The binder covers a mixed surface on its target, a SnoaL-like domain protein from Thalassovita, where helices, strands and loops present methionines and aromatic rings among polar side chains and backbone groups. The binder is a helical miniprotein of 93 residues. Nothing here is measured in a laboratory: every structure and every effect is a computed prediction.

Target sequence: MPHPLDQFFAAWGRDDADAQGAAQRAALSAVLSPSCTYVDPNTPAPLAGAEAVIDYVSMFSTQMPGAAARVVTIDEHHGFARATVEFINNGAVMMRGQYFAELEGGTVSRLVGFTGMGDNL

Starting binder sequence: NRRKRELRREIRRLFREIKRLAREVERLLREHDFGGKQRYFRRFLRFVDEIRRYQEEQDVDDMTEEELESTVAVLEALVRALRRLLRFLRRNA

Predicted starting complex, target first:
């Protein structure tokens, strides 16, 4: 069974056949707790609730067709996870990020993202 | 090698274009109210800027031809995304 973070970041990629993002939205809804929160350097305020997170990812896909994400590594203990994530466009790595997550019952309840941290020491 | 020099020139051109387009998008977002979508467009602009900075931090002199080609592809994707957003903002300004 795929890790919830694998499923979350895999859902950042929108299939060409899913032009309106209905399948993307459903996949994200399945792995996010309804009250999850999300921050990264690009969110001036925390995104509160699964729908806000889904809207954020959906907007990214709409504005940048062909963009996707994938998890490179995950470490987990006691319901907390650390992941290295690659943001890609058509096979080329645009950026790497580090994510901290809280997990509840197989869904993601909190995400905190950082960009480029591992490469800078 | 001549191919690498051409790719590095193209990369420099693409960085300039990205900065120019981003400034224009930012100007439109500052001067006009796009309602509830305003926050999402600003977040996207920040994301584009973060990708550009990450790519600018890479040392192109140390890259293989394949790495340079991948960099060009990423930067071209950023240009396309910014032009798409700019067209939308101009139509709805």
């Amino acid at each position: 069974m795929p890790h919830p973070l694998d499923q979350f970041f895999a859902a950042w990629g929108r299939d060409d056949a899913d032009a309106q993002g209905a399948a993307q939205r459903a996949a994200l809804s399945a792995v996010l707790s309804p009250s999850c929160t999300y921050v990264d350097p690009n969110t001036p305020a925390p995104l509160a609730g699964a729908e806000a997170v889904i809207d954020y990812v959906s907007m990214f896909s709409t504005q940048m067709p062909g963009a996707a994400a994938r998890v490179v590594t995950i470490d987990e203990h006691h319901g907390f996870a650390r992941a290295t994530v690659e943001f890609i466009n058509n096979g080329a790595v645009m950026m790497r990020g580090q994510y901290f997550a809280e997990l509840e019952g197989g869904t993601v309840s909190r995400l905190v993202g950082f960009t480029g941290m591992g490469d800078n020491l | 090698n001549r191919r690498k020099r051409e790719l590095r020139r193209e990369i420099r051109r693409l960085f300039r274009e990205i900065k120019r387009l981003a400034r224009e998008v930012e100007r439109l977002l500052r001067e006009h109210d796009f309602g509830g979508k305003q926050r999402y467009f600003r977040r996207f602009l920040r994301f584009v800027d973060e990708i550009r900075r990450y790519q600018e931090e890479q040392d192109v002199d140390d890259m293989t031809e394949e790495e340079l080609e991948s960099t060009v592809a990423v930067l071209e994707a950023l240009v396309r995304a910014l032009r798409r957003l700019l067209r939308f903002l101009r139509r709805n300004a």

At the start, the binder's second helix supplies most of the interface, running from Tyr40, against target Asp55 and Met59, to Gln55, which hydrogen-bonds to the backbone of target Val93 and Met94. Its third helix adds Val74, Leu78 and Arg84. Each mutant is made from, and compared with, the best design so far, called the template. Target residues are labelled as such; all others belong to the binder.

If the binder is given E50L/A77V/L78E/A81K, it is predicted to bind far worse. In the template, Glu50 hydrogen-bonds to target Thr115 and Leu78 rests on target Met64. Leucine cannot make that bond, and glutamate would put a charge against the methionine. Either could contribute, but the mutant cannot be placed reliably on the target.

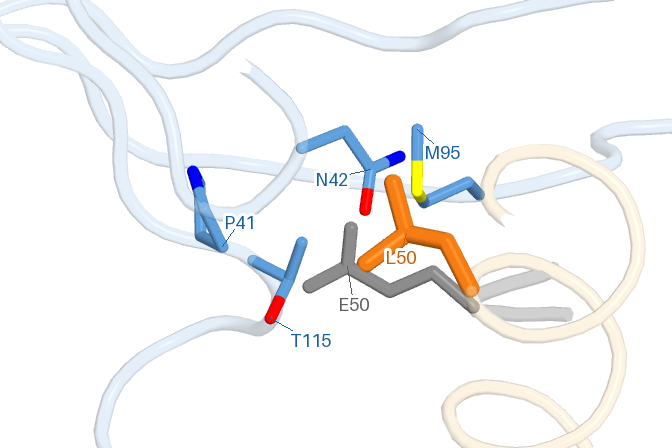
Close-up of E50L, with the old side chain gray, the new one orange, and target Pro41, Asn42, Met95 and Thr115 blue. Throughout, dashed lines are the polar contacts of just the one model drawn; the text follows the consensus of the predictions, so the two can differ.

As for L78I/L85E, the binder ends up with much weaker predicted binding, again without a dependable model of the complex. Branching near the backbone may spoil the fit of position 78 against target Met64, while Glu85 introduces a charge where leucine grazed target Gln63.

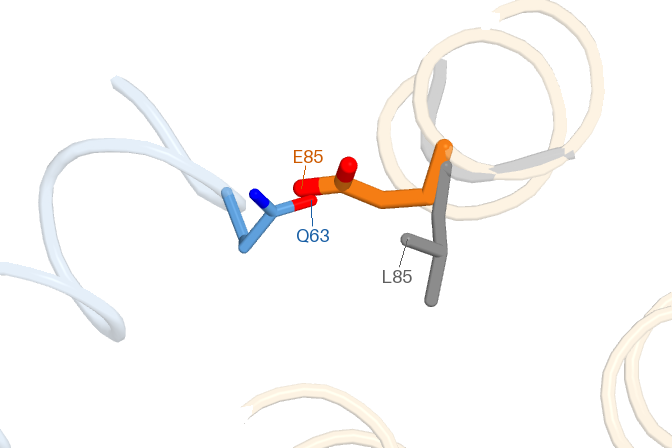
L85E beside target Gln63, with the mutant laid onto the template's pose.

Mutant Y40L/F41Y behaves in the prediction as an improved binder and becomes the template. Leu40 keeps the contacts with target Asp55 and Met59, and Tyr41 lies against that methionine, whereas Phe41 only brushed target Gln63. Phe44 also gains target Phe60, and Arg84 gains target Gln63. Closer packing along this target helix plausibly explains the benefit, though neither change is tested alone.

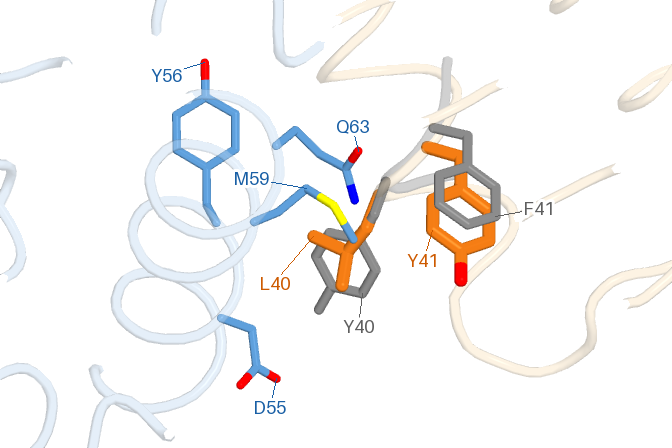
Y40L/F41Y with target Asp55, Tyr56, Met59 and Gln63.

The binder bearing R43P/E50K/A77S/A81G is expected to stick less well than the template. Pro43 trades arginine's contact with target Leu47 for target Asn42. Lys50 shifts the hydrogen bond from target Thr115 to that asparagine and leaves target Met95. Proline and glycine also tend to destabilize helices, which may add to the cost.

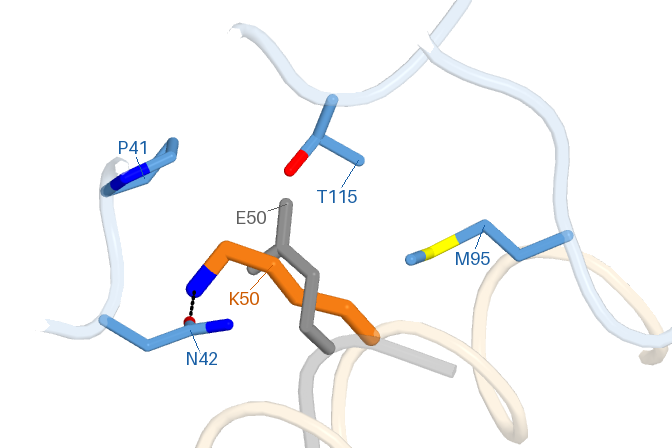
E50K with target Pro41, Asn42, Met95 and Thr115.

For the A81D/R84K mutant, the computed strength of binding shrinks sharply. Asp81 presses a carboxylate against target Met64, which Leu78 no longer contacts, and Lys84 lacks arginine's hydrogen bond to the backbone of target Thr62. Both the lost bond and the cost of stripping water from a charge are plausible causes.

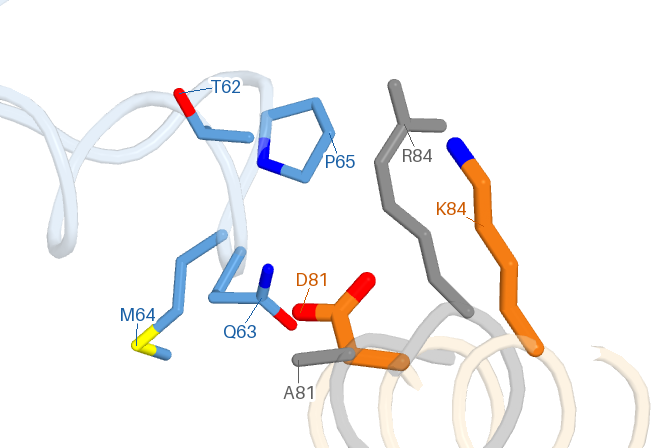
A81D/R84K with target Thr62, Gln63, Met64 and Pro65.

Given L40F/F44L/R46F/E50N, the binder is predicted to hold the target much more weakly. Phe40 keeps leucine's partners, but Leu44 loses target Phe60 and Met64, and Phe46 loses target Pro44. Asn50 hydrogen-bonds to target Asn42 while giving up target Met95 and Thr115. Packing thins along the second helix, with no single change identifiable as the cause.

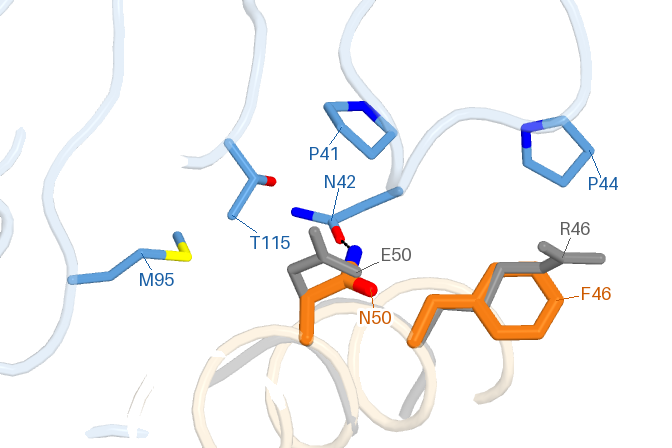
E50N and R46F with target Pro41, Asn42, Pro44, Met95 and Thr115.

With E50T, the binder ends up binding better in the model, and the change is carried forward. Thr50 hydrogen-bonds to target Asn42 while staying against target Met95 and Thr115, and Phe47 gains target Tyr56. Lysine and asparagine reached the same hydrogen-bond partner but sacrificed packing. Threonine may suit this partly polar site because it offers a hydroxyl and a methyl group on one short, uncharged side chain.

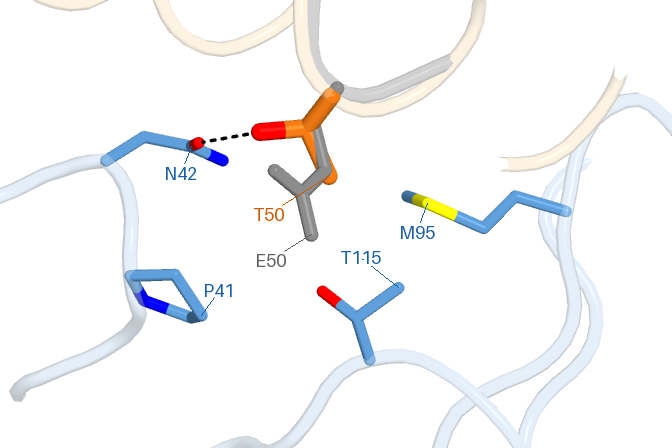
E50T with target Pro41, Asn42, Met95 and Thr115.

Mutant R43L/A81L is modelled as a compromised binder. Leu43 keeps target Tyr56 but exchanges target Leu47 for target Met59, and neighbouring Leu40, Tyr41 and Phe44 each lose a partner on the target helix. Leu81, despite its bulk, only skims the surface around target Met64. The rearranged second-helix packing may be responsible.

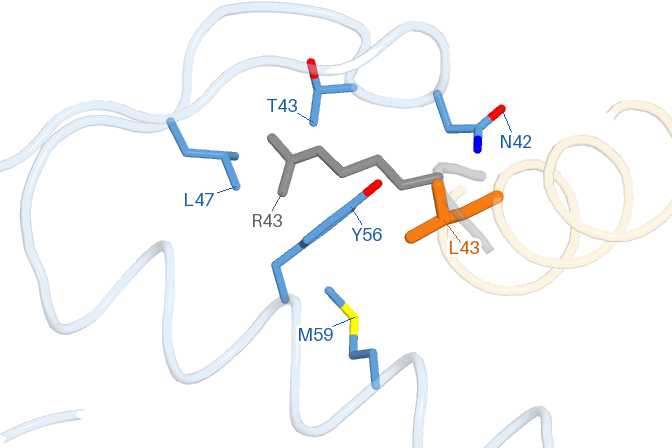
R43L with target Asn42, Thr43, Leu47, Tyr56 and Met59.

The binder bearing Q55W/V74L is predicted to stick far worse than the template. Trp55 preserves the hydrogen bond to the backbone of target Met94, but Leu74 loses valine's contact with target Ala92. Farther away, Phe47 parts from target Trp12, Asn42 and Tyr56, suggesting that extra bulk against the target strand shifts how the binder sits.

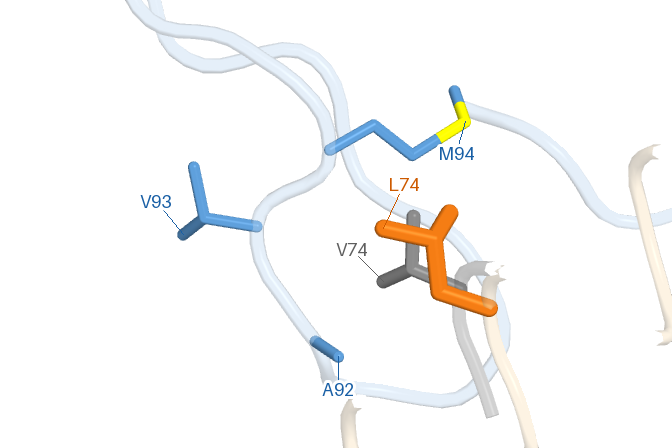
V74L with target Ala92, Val93 and Met94.

For the F44L/R80E mutant, predicted binding weakens. Leu44 touches target Met59 and Gln63 but does not reach target Phe60 and Met64 as the aromatic ring did. Glu80 gives up only a glancing approach to target Asn89, so the lost hydrophobic packing is the likelier explanation, although the changes are not separated.

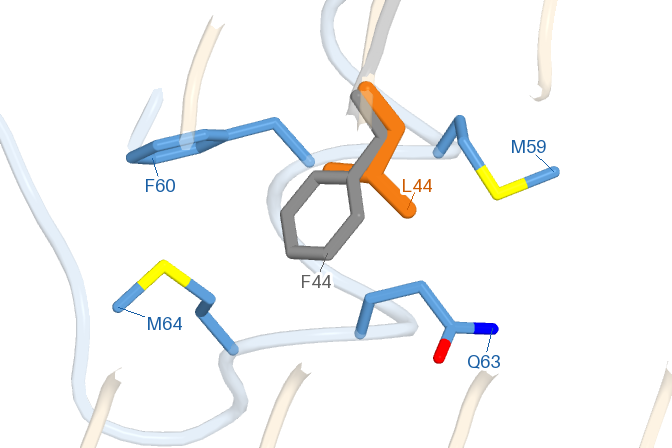
F44L with target Met59, Phe60, Gln63 and Met64.

If the binder receives R46F/S70G/R80P/A81Q, it is expected to bind far worse. Phe46 again loses target Pro44, and Leu40, Tyr41 and Arg43 shed contacts with the target helix. The other changed positions hardly meet the target before or after, but glycine and proline could disturb the binder's third helix.

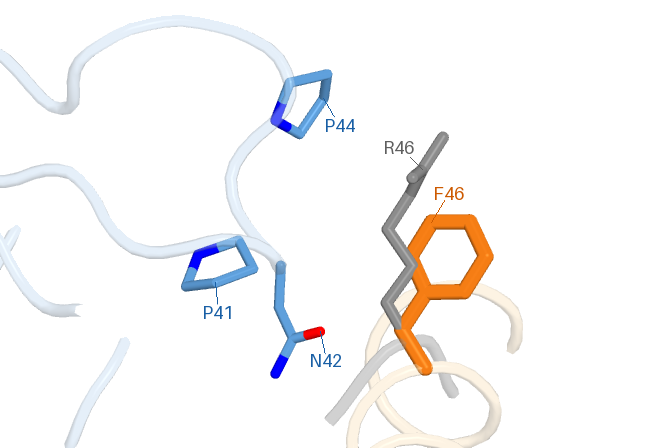
R46F with target Pro41, Asn42 and Pro44.

As for F88K, the binder is predicted to bind about as well as before, and the template is kept. Phe88 has no lasting contact with the target, and Lys88 only grazes target Thr62 and Gln63. At this rim, a charge can probably remain in water.

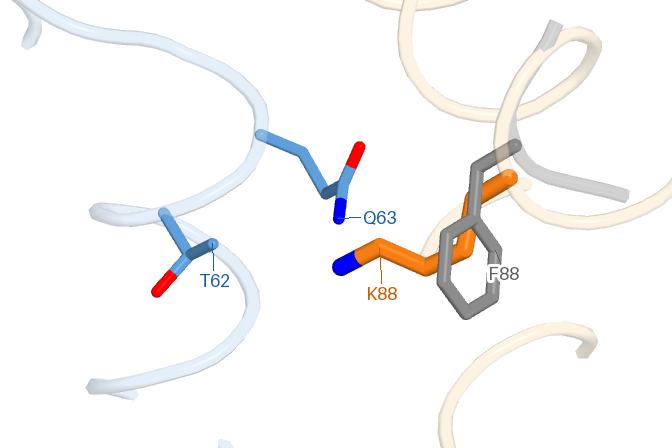
F88K with target Thr62 and Gln63.

Mutant V74Q/A77L/A81Q/L85H behaves in the model as a severely compromised binder. Gln74 leaves target Ala92 and hydrogen-bonds to the backbone of target Val93 and Met94, Leu77 meets target Asn89 and Asn90, and His85 bonds to the backbone of target Gln63. Meanwhile Leu40, Tyr41 and Phe44 lose target Asp55, Met59 and Phe60, respectively. The new third-helix contacts seem to come at the expense of more valuable second-helix packing.

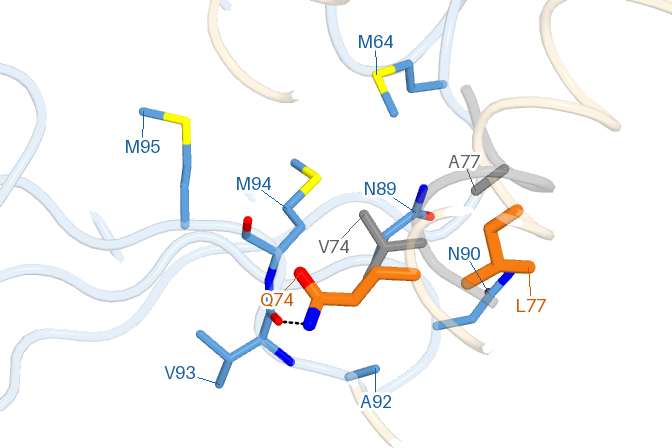
V74Q and A77L with target Met64, Asn89, Asn90 and Ala92 through Met95.

The binder bearing K37N/Y41W/V74F/A81Y is computed to stick much less well than the template. Larger rings replace Tyr41 beside target Met59, Val74 beside target Ala92 and Met94, and Ala81 near target Met64. Crowding is possible, but no reliable bound arrangement emerges to show it.

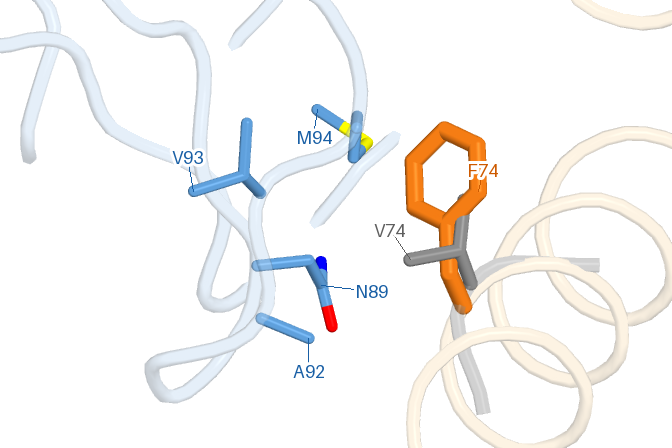
V74F with target Asn89, Ala92, Val93 and Met94, the mutant laid onto the template's pose.

For the F34Y mutant, the predicted strength of binding persists, and the change is not adopted. Neither ring makes a lasting contact from this binder loop, so the added hydroxyl presumably has little to act on.

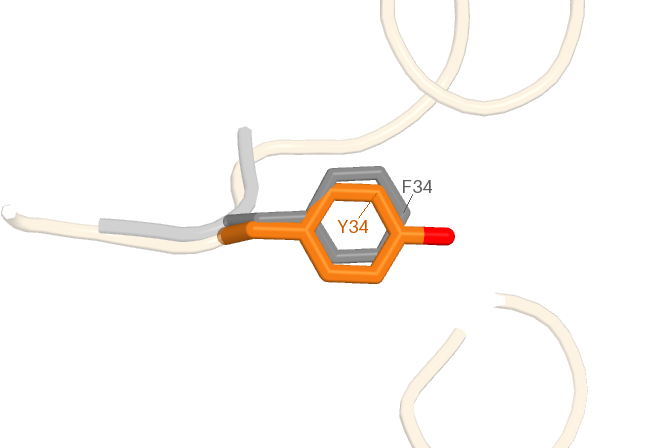
F34Y, with no target residue close enough to be drawn.

If the binder is given R43M/F47Q/D49E/R52A, it is predicted to bind better, and all four changes enter the template. Met43 retains target Leu47 and Tyr56 and adds target Thr43 and Pro44, consistent with a flexible nonpolar chain fitting against that loop. Gln47 gives up target Trp12, Phe87 and Met95 but stays against target Asn42 and Phe60 and hydrogen-bonds to target Tyr56. Ile51 now reaches target Phe60 too. Positions 49 and 52 remain off the interface, so the first two changes are the likelier contributors, though neither is isolated.

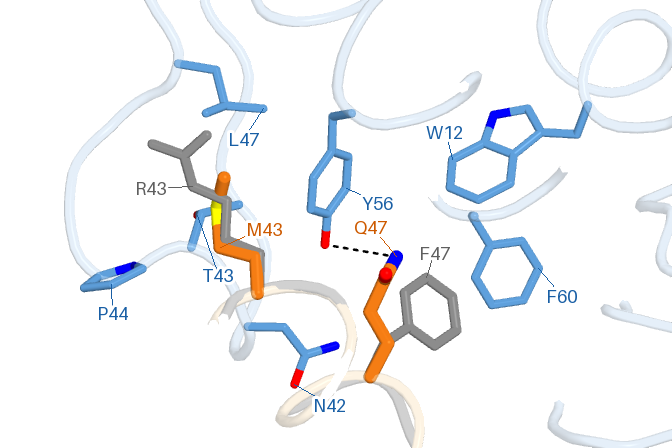
F47Q and R43M with target Trp12, Asn42, Thr43, Pro44, Leu47, Tyr56 and Phe60.

With M43Q/F44L, the binder ends up binding far worse in the prediction. Gln43 keeps only target Tyr56, abandoning methionine's loop contacts. Leu44 retains target Phe60 this time, but loses target Met64, as in each earlier mutant carrying it. Reduced nonpolar packing at adjacent positions probably accounts for the drop.

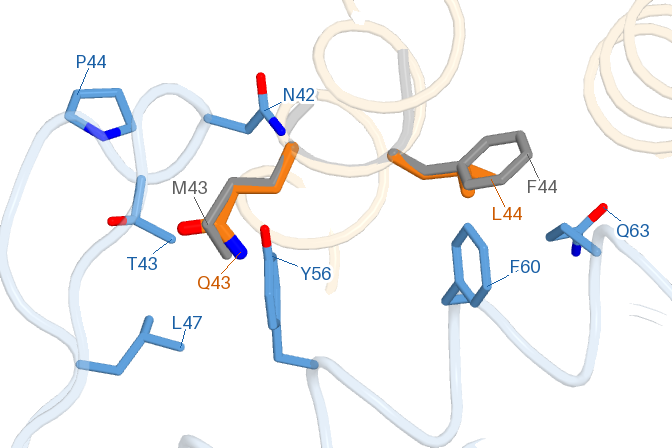
M43Q/F44L with target Asn42, Thr43, Pro44, Leu47, Tyr56, Phe60 and Gln63.

Mutant A77S/L85H is modelled as a binder equivalent to the template, which stays in place. Ser77 remains peripheral, while His85 hydrogen-bonds to target Gln63, which leucine merely brushed. Elsewhere, Phe44 gains target Met59, but Arg46 loses target Pro44 and Ile51 loses target Phe60. Gains and losses may cancel, and exposed hydrogen bonds often add little because water competes for them.

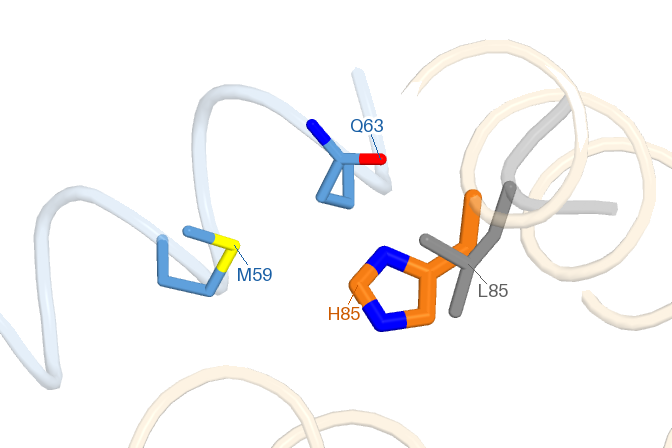
L85H with target Met59 and Gln63.

For the V74E mutant, the expected strength of binding shrinks. Glu74 keeps target Met94 and hydrogen-bonds to target Asn89, but leaves target Ala92, and Gln55 loses its bond to the backbone of target Val93. A compact nonpolar side chain appears to suit this strand better than a longer, charged one.

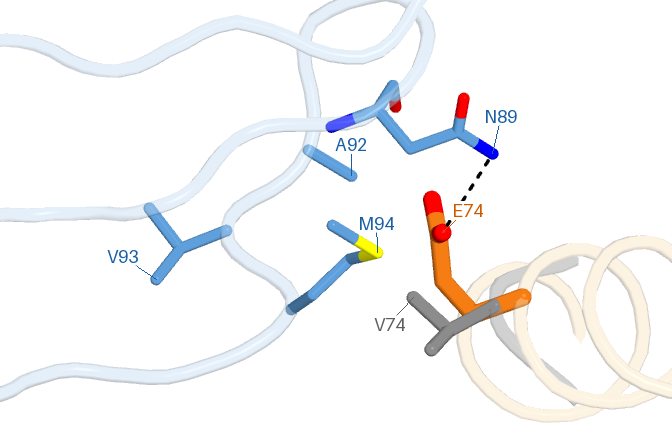
V74E with target Asn89, Ala92, Val93 and Met94.

The best design overall carries Y40L/F41Y/R43M/F47Q/D49E/E50T/R52A. It is predicted to bind far better than the starting binder, through a confidently modelled interface.

Final binder sequence: NRRKRELRREIRRLFREIKRLAREVERLLREHDFGGKQRLYRMFLRQVETIARYQEEQDVDDMTEEELESTVAVLEALVRALRRLLRFLRRNA

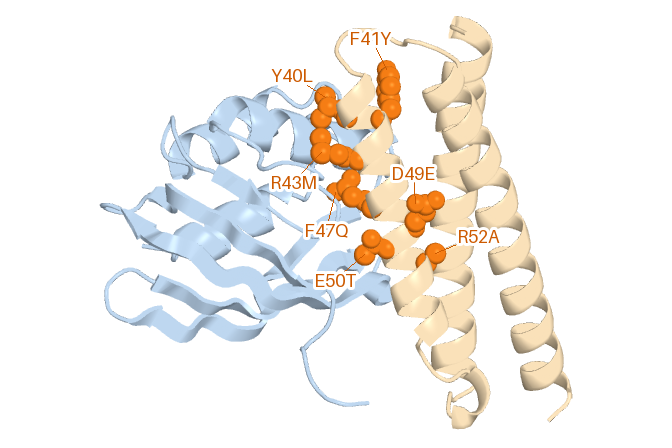
The whole final complex, with the target pale blue, the binder pale orange, and side chains that differ from the start as orange spheres.

The predictions favor a binder whose second helix carries the interface. Leu40 and Tyr41 cover target Met59, a flexible nonpolar Met43 fits against the target loop around Pro44, and an aromatic Phe44 spans target Phe60 and Met64. Neutral polar side chains follow, with Gln47 bonding to target Tyr56 and Thr50 to target Asn42; only threonine's benefit is shown by a single change. Arg46 lies against target Asn42 and Pro44, Ile51 and Tyr54 cover target Met94, and Gln55 bonds to the backbone of that strand.

On the third helix, the predictions favor modest nonpolar side chains: Val74 against target Ala92 and Met94, and Leu78 and Ala81 against target Met64. Peripheral positions 34 and 88 tolerate the changes tried. Glutamate at 74 is disfavored on its own. Combined changes also argue, less directly, against leucine at 44, phenylalanine at 46, greater bulk at 74, replacing Ala81, and proline or glycine within the helices. Extra third-helix hydrogen bonds bring no predicted advantage when existing packing is lost alongside them.